Researcher: The target is a PadR-type transcription regulator from Chloroflexota. The site is a mostly helical surface with an adjoining loop, and the binder is a nanobody, numbered sequentially rather than by an antibody scheme.

Target: MRRRPGALLSIEASLLQAGLQLRLQGTPEFHGFMIAKEIKHQKEAKRYVTQGTLYRALNRMENAGLLTSRWEDPEISEREGRPRRRLYQVTASGEQALAKAKQTTPDRPQGLETRKAEN

Starting binder: QVKLQESGGGLVQPGGSLRLSCASSVPSSAILQTGWYRQAPGKQRELVAGILITGLGLYADSVKGRFTISRDDAKNTVFLQMNSLTTEDTAVYYCNAYLERDRRLTYYWGQGTQVTVSS

Computed backbone of the complex, before any changes:
Amino acid sequence: MRRRPGALLSIEASLLQAGLQLRLQGTPEFHGFMIAKEIKHQKEAKRYVTQGTLYRALNRMENAGLLTSRWEDPEISEREGRPRRRLYQVTASGEQALAKAKQTTPDRPQGLETRKAEN
Amino acid sequence: QVKLQESGGGLVQPGGSLRLSCASSVPSSAILQTGWYRQAPGKQRELVAGILITGLGLYADSVKGRFTISRDDAKNTVFLQMNSLTTEDTAVYYCNAYLERDRRLTYYWGQGTQVTVSS
């Protein structure tokens, strides 16, 4: 899958929008399962995202500066009896990239109706 | 210290319009996001719309096309224009801001303003 500088892939835009929606809902940090669930709730849903595709996208986005991440406090995972989670947060660059992508979404329909351009 | 004051609620007939205001004691440039939320009797509070520091607006599916969120930085005020109201829009509407205070990012809530859509 190739990418132009400054352009967002469809899954990247979906992840940023979902992450910002979670932040609006009171959850500024998310792990992979949370974000996958939030993406499924979007009515402009893409097809199901595999776990491998999801984590490759998260890694690319962090390397590109669109997300930051940290490991959760090990005390939390030990108390809950589960592995530590990697927590992601949308950066200012991620917000700007999504805003730019939404500004360039075509508003002229060719056949009219399939205007669901990737965002 | 951080104060959010909602206004603009009231009684309106179905099909009518209202504009809610959320005035902040903190400059808009310091607020990462402002959201409008609503809670109807017996229901959970739900996100209605949010505006990010970039100016990007995000909307719940139930209000897309009818509600518009906007910001006036000179007045440190976020607006929610609500058009084509139905009885299902009746709720207390709350403003929330996500911003940094004392090197911590924190959510701050207003007290709410009642919107009643009734014939």

Modeller: All structures and binding outcomes here are computed, not measured. Each trial modifies the incumbent, the best design so far.

Researcher: Is binding impaired by Y98F/Y107N, both in CDR3?

Modeller: Yes, severely, the prediction says. Binder Tyr98 rests against target Arg23 and Pro28, while Tyr107 hydrogen-bonds to the Arg23 backbone and lies on Gly26 and Pro28. The variant has no reliable placement, and the blame can't be divided.

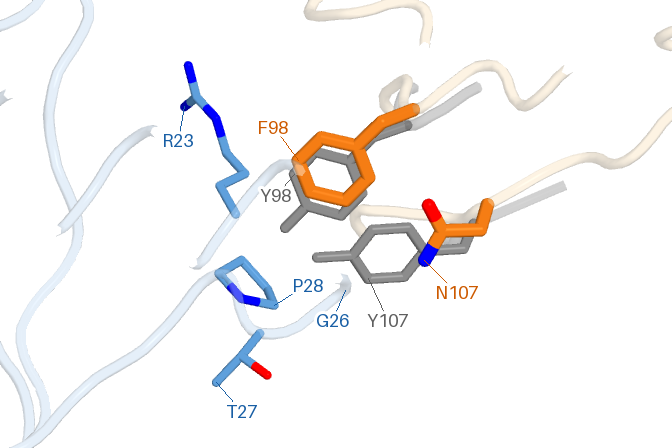
Y98F/Y107N beside target Arg23, Gly26 and Pro28, with old side chains gray, new ones orange and target residues blue. Dashes in these pictures mark polar contacts in a single prediction; the description keeps to bonds found in a majority of the models.

Researcher: Does Y107T bind more tightly or more loosely?

Modeller: More loosely, as modelled. Threonine makes no lasting contact. It keeps a hydroxyl but is probably too short to reach the target's loop.

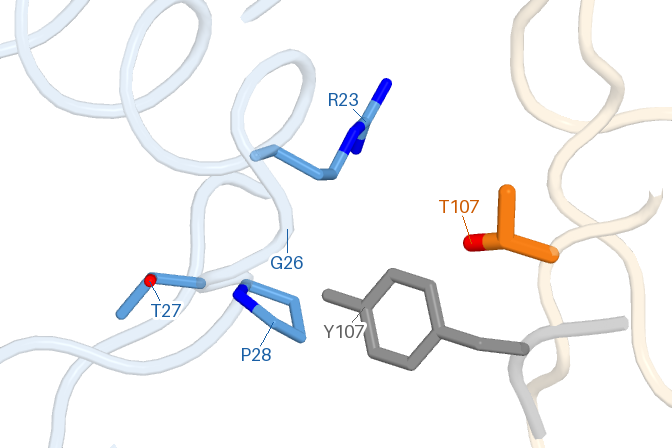
Y107T with target Arg23, Gly26 and Pro28.

Researcher: Any binding penalty from Q33M/T54L?

Modeller: Yes, a large predicted one. In CDR1, Gln33 hydrogen-bonds to both the side chain and backbone of target Arg23 and touches Leu24. In CDR2, Thr54 leans on target Glu95. Both replacements remove polar groups, and no convincing complex forms, though either could be responsible.

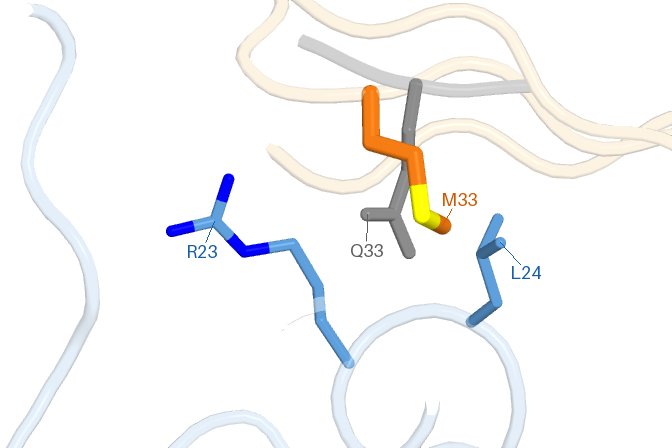
Q33M with target Arg23 and Leu24.

Researcher: What would you expect from Y98E?

Modeller: Expect much weaker binding, with no trustworthy pose. Glutamate might seem a partner for target Arg23, but it gives up the ring that covers Arg23 and Pro28.

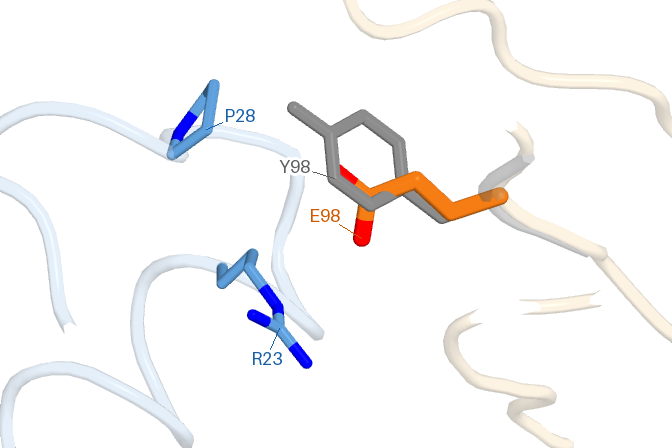
Y98E, overlaid on the incumbent's pose, with target Arg23 and Pro28.

Researcher: Is binding impaired by Q33R?

Modeller: Yes, heavily in the model, which can't settle on a pose. Glutamine's amide both donates and accepts hydrogen bonds. Arginine only donates, and brings positive charge toward target Arg23, a likely mismatch.

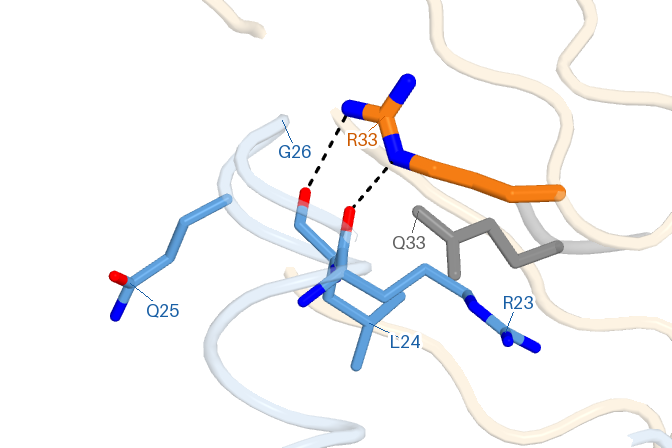
Q33R with target Arg23 and Leu24.

Researcher: Is Y107L tighter or looser than the incumbent?

Modeller: Far looser by prediction, with the docking uncertain. Leucine offers neither tyrosine's hydroxyl nor a flat face for target Gly26 and Pro28, so hydrophobicity alone seems insufficient.

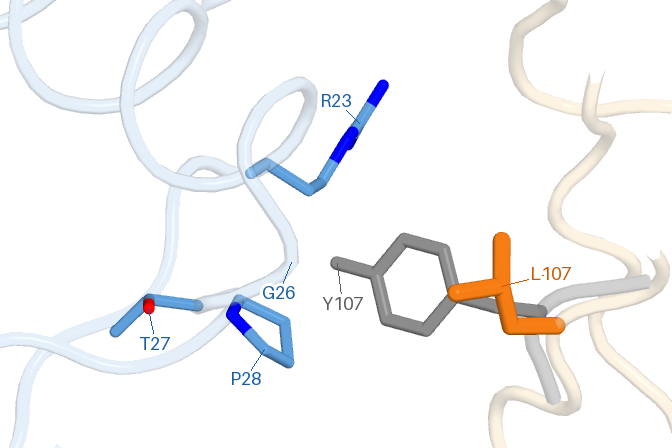
Y107L, overlaid on the incumbent's pose, with target Arg23, Gly26 and Pro28.

Researcher: Any penalty from Q33H/Y107Q?

Modeller: Yes, a steep computed one, and no dependable pose. Both new residues can hydrogen-bond, but perhaps lack the geometry with which the originals hold target Arg23. Their separate effects are unknown.

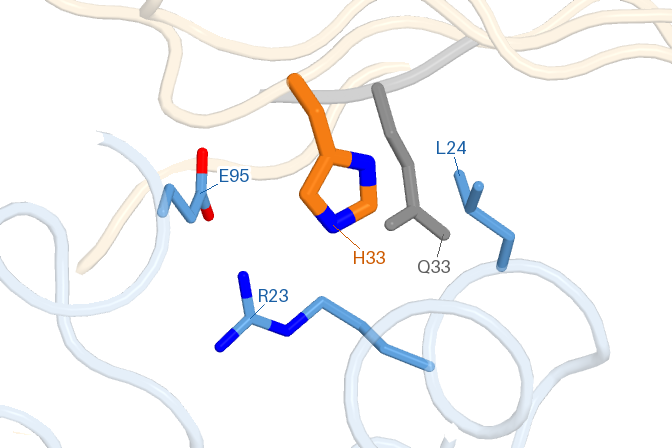
Q33H with target Arg23, Leu24 and Glu95.

Researcher: What would you expect from Y98V?

Modeller: Expect weaker binding. Valine loses steady contact, and binder Tyr107 slips off target Pro28. Binder Leu105 picks up Pro28 and Leu58 gains target Gln21, apparently without compensating. Tyr98 may also help position Tyr107.

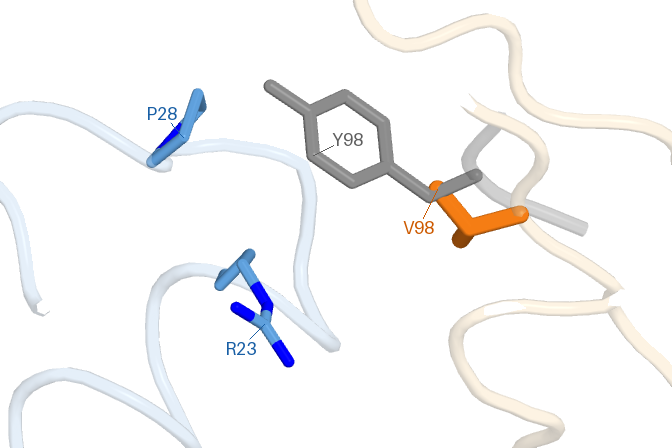
Y98V with target Arg23 and Pro28.

Researcher: Is binding impaired by Q33K?

Modeller: Yes, greatly, as predicted, and the binder finds no secure placement. Like arginine, lysine is positive and can't accept a hydrogen bond from target Arg23, which may explain both results.

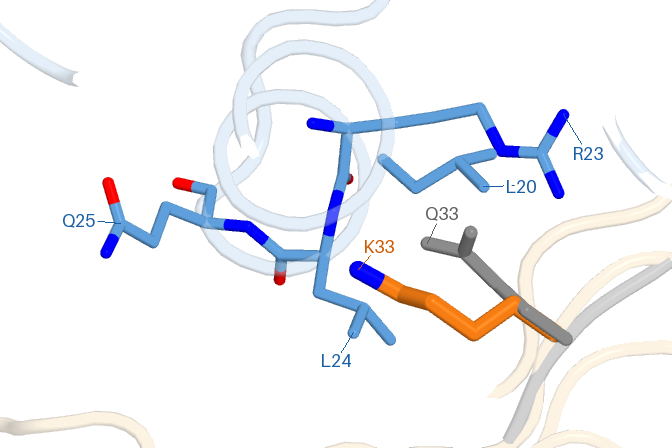
Q33K, overlaid on the incumbent's pose, with target Arg23 and Leu24.

Researcher: Does L32V/T54S bind more tightly or more loosely?

Modeller: More tightly, in the prediction, so it becomes the incumbent. CDR1 position 32 only grazes target Arg23 either way. Where Thr54 merely touched target Glu95, Ser54 adds hydrogen bonds through its side chain and backbone, and binder Leu52 gains target Leu24. Dropping the methyl may allow a closer approach, though neither replacement is tested alone.

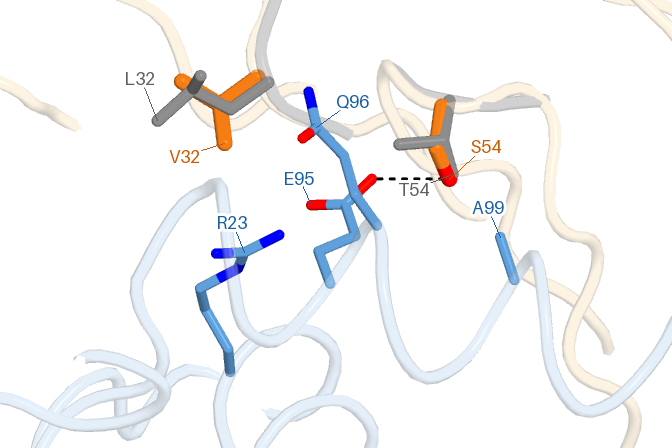
L32V/T54S with target Arg23, Glu95 and Ala99.

Researcher: Any penalty from L52Y/L56I, both in CDR2?

Modeller: Yes, a major one is predicted, with no credible pose. Binder Leu52 sits against target Leu20, Leu24 and Glu95, and Leu56 against the helix bearing Leu98. A buried hydroxyl or isoleucine's branching near the backbone could each disturb the fit.

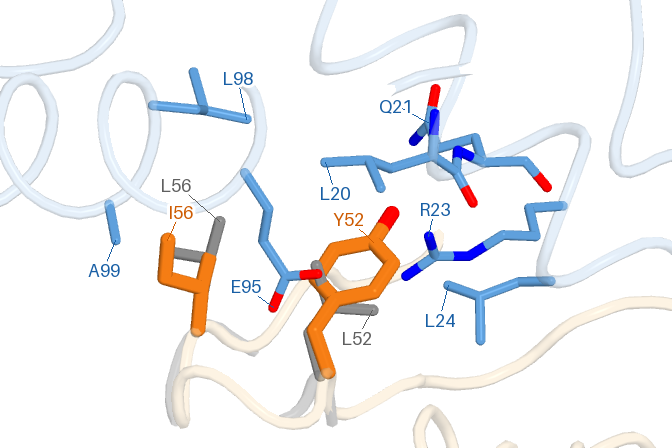
L52Y/L56I, overlaid on the incumbent's pose, with target Leu20, Leu24, Glu95 and Leu98.

Researcher: What would you expect from L52F?

Modeller: Expect stronger binding, and this is carried forward. Phenylalanine meets the same target residues, Leu20, Leu24 and Glu95. Its broader nonpolar ring presumably fills that space more completely.

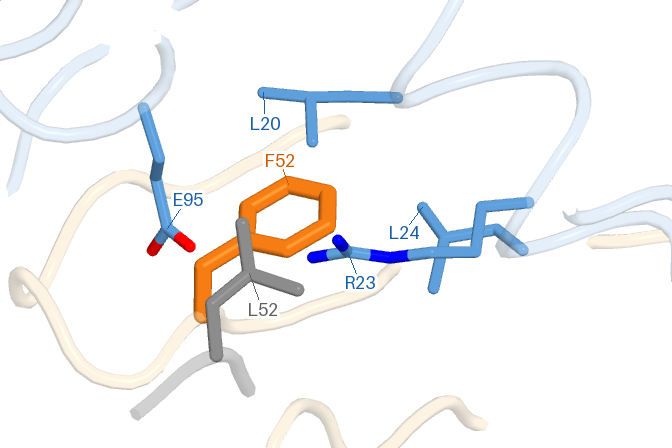
L52F with target Leu20, Leu24 and Glu95.

Researcher: Is binding impaired by L56M/Y98E?

Modeller: Yes, sharply, as computed. Met56 extends the contact from target Leu98 to Ala99 and Lys102, but binder Glu98 only brushes Arg23. The binder shifts, its Leu58 leaving Leu24 and its Tyr107 leaving Pro28. Y98E was damaging alone, so methionine can't be judged.

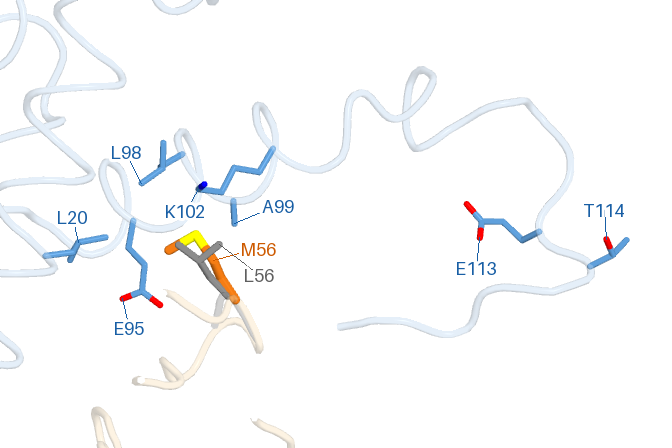
L56M with target Leu98, Ala99 and Lys102.

Researcher: Is F52W tighter or looser?

Modeller: Much looser in the model, and no pose is assured. Tryptophan probably outgrows the space that phenylalanine fills among target Leu20, Leu24 and Glu95.

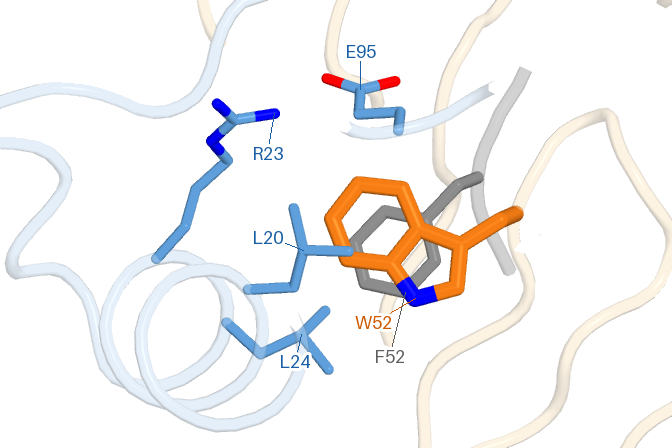
F52W with target Leu20, Leu24 and Glu95.

Researcher: Any penalty from Y107G?

Modeller: Yes, a large predicted penalty. Glycine keeps neither the hydrogen bond nor the packing. The binder moves, and its Tyr98 trades target Arg23 and Pro28 for Gly26, again suggesting that the tyrosines support each other.

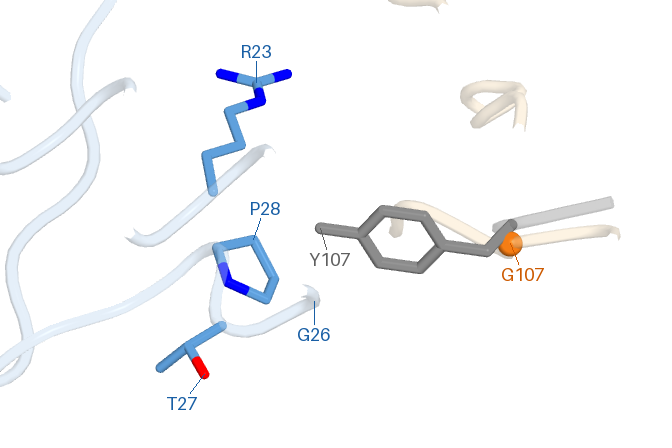
Y107G with target Arg23, Gly26 and Pro28.

Researcher: What would you expect from G50L/L58S, in CDR2?

Modeller: Expect far weaker binding, with the pose unresolved. Binder Gly50 skims target Leu24, while Leu58 covers Leu20, Gln21 and Leu24. Crowding at 50, lost hydrophobic cover at 58, or both could explain it.

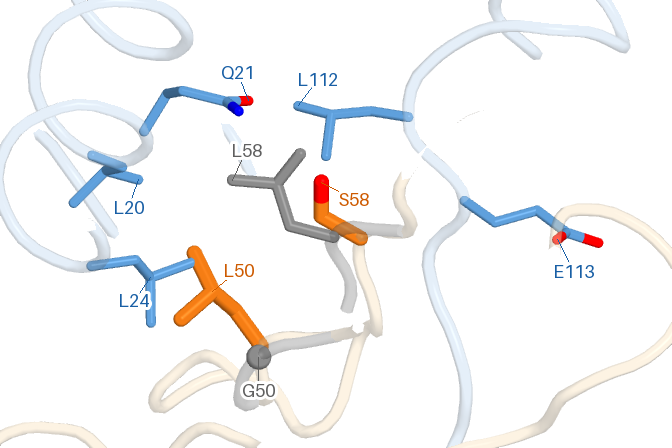
G50L/L58S, overlaid on the incumbent's pose, with target Leu20, Gln21 and Leu24.

Researcher: Is binding impaired by V32L/G57K?

Modeller: Not at all; predicted binding is enhanced, and both replacements are kept. The restored Leu32 lightly touches target Arg23 and Glu95. In CDR2, Gly57 grazed target Glu113, Thr114 and Arg115, whereas Lys57 has no persistent partner. The pose shifts, but these contacts don't explain the gain.

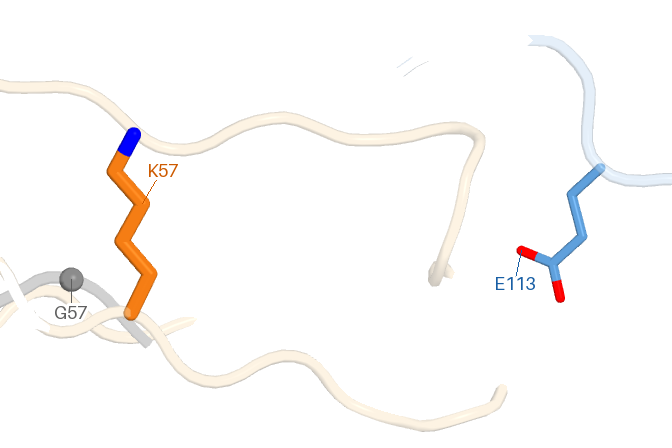
G57K with target Glu113.

Researcher: Which design is best overall?

Modeller: That last one, carrying L52F/T54S/G57K relative to the start. It is predicted to bind far better than the starting design, with a confidently modelled interface.

Final binder: QVKLQESGGGLVQPGGSLRLSCASSVPSSAILQTGWYRQAPGKQRELVAGIFISGLKLYADSVKGRFTISRDDAKNTVFLQMNSLTTEDTAVYYCNAYLERDRRLTYYWGQGTQVTVSS

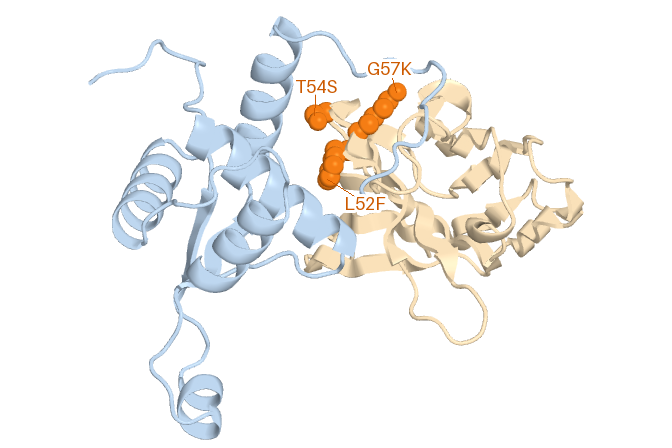
The final complex, target pale blue and binder pale orange, with side chains that differ from the start as orange spheres.

Researcher: What does this target want from a binder?

Modeller: The predictions favor keeping neutral Gln33 to hydrogen-bond with target Arg23, and Tyr98 and Tyr107 against Arg23 and the Gly26 to Pro28 loop. Target Leu24 is surrounded by the binder's framework Leu47 and Tyr37, which hydrogen-bonds to its backbone, and by CDR2's Phe52 and Leu58, which also cover Leu20. Position 52 does best with a nonpolar ring of moderate size.

On the other target helix, the favored design has small, polar Ser54 bonding to Glu95, and Leu56 against Leu98, Ala99 and Lys102, though the evidence at 54, 56 and 58 comes only from paired replacements. The predictions argue against positive charge at binder position 33, tryptophan at 52, and smaller, nonaromatic side chains at 98 or 107.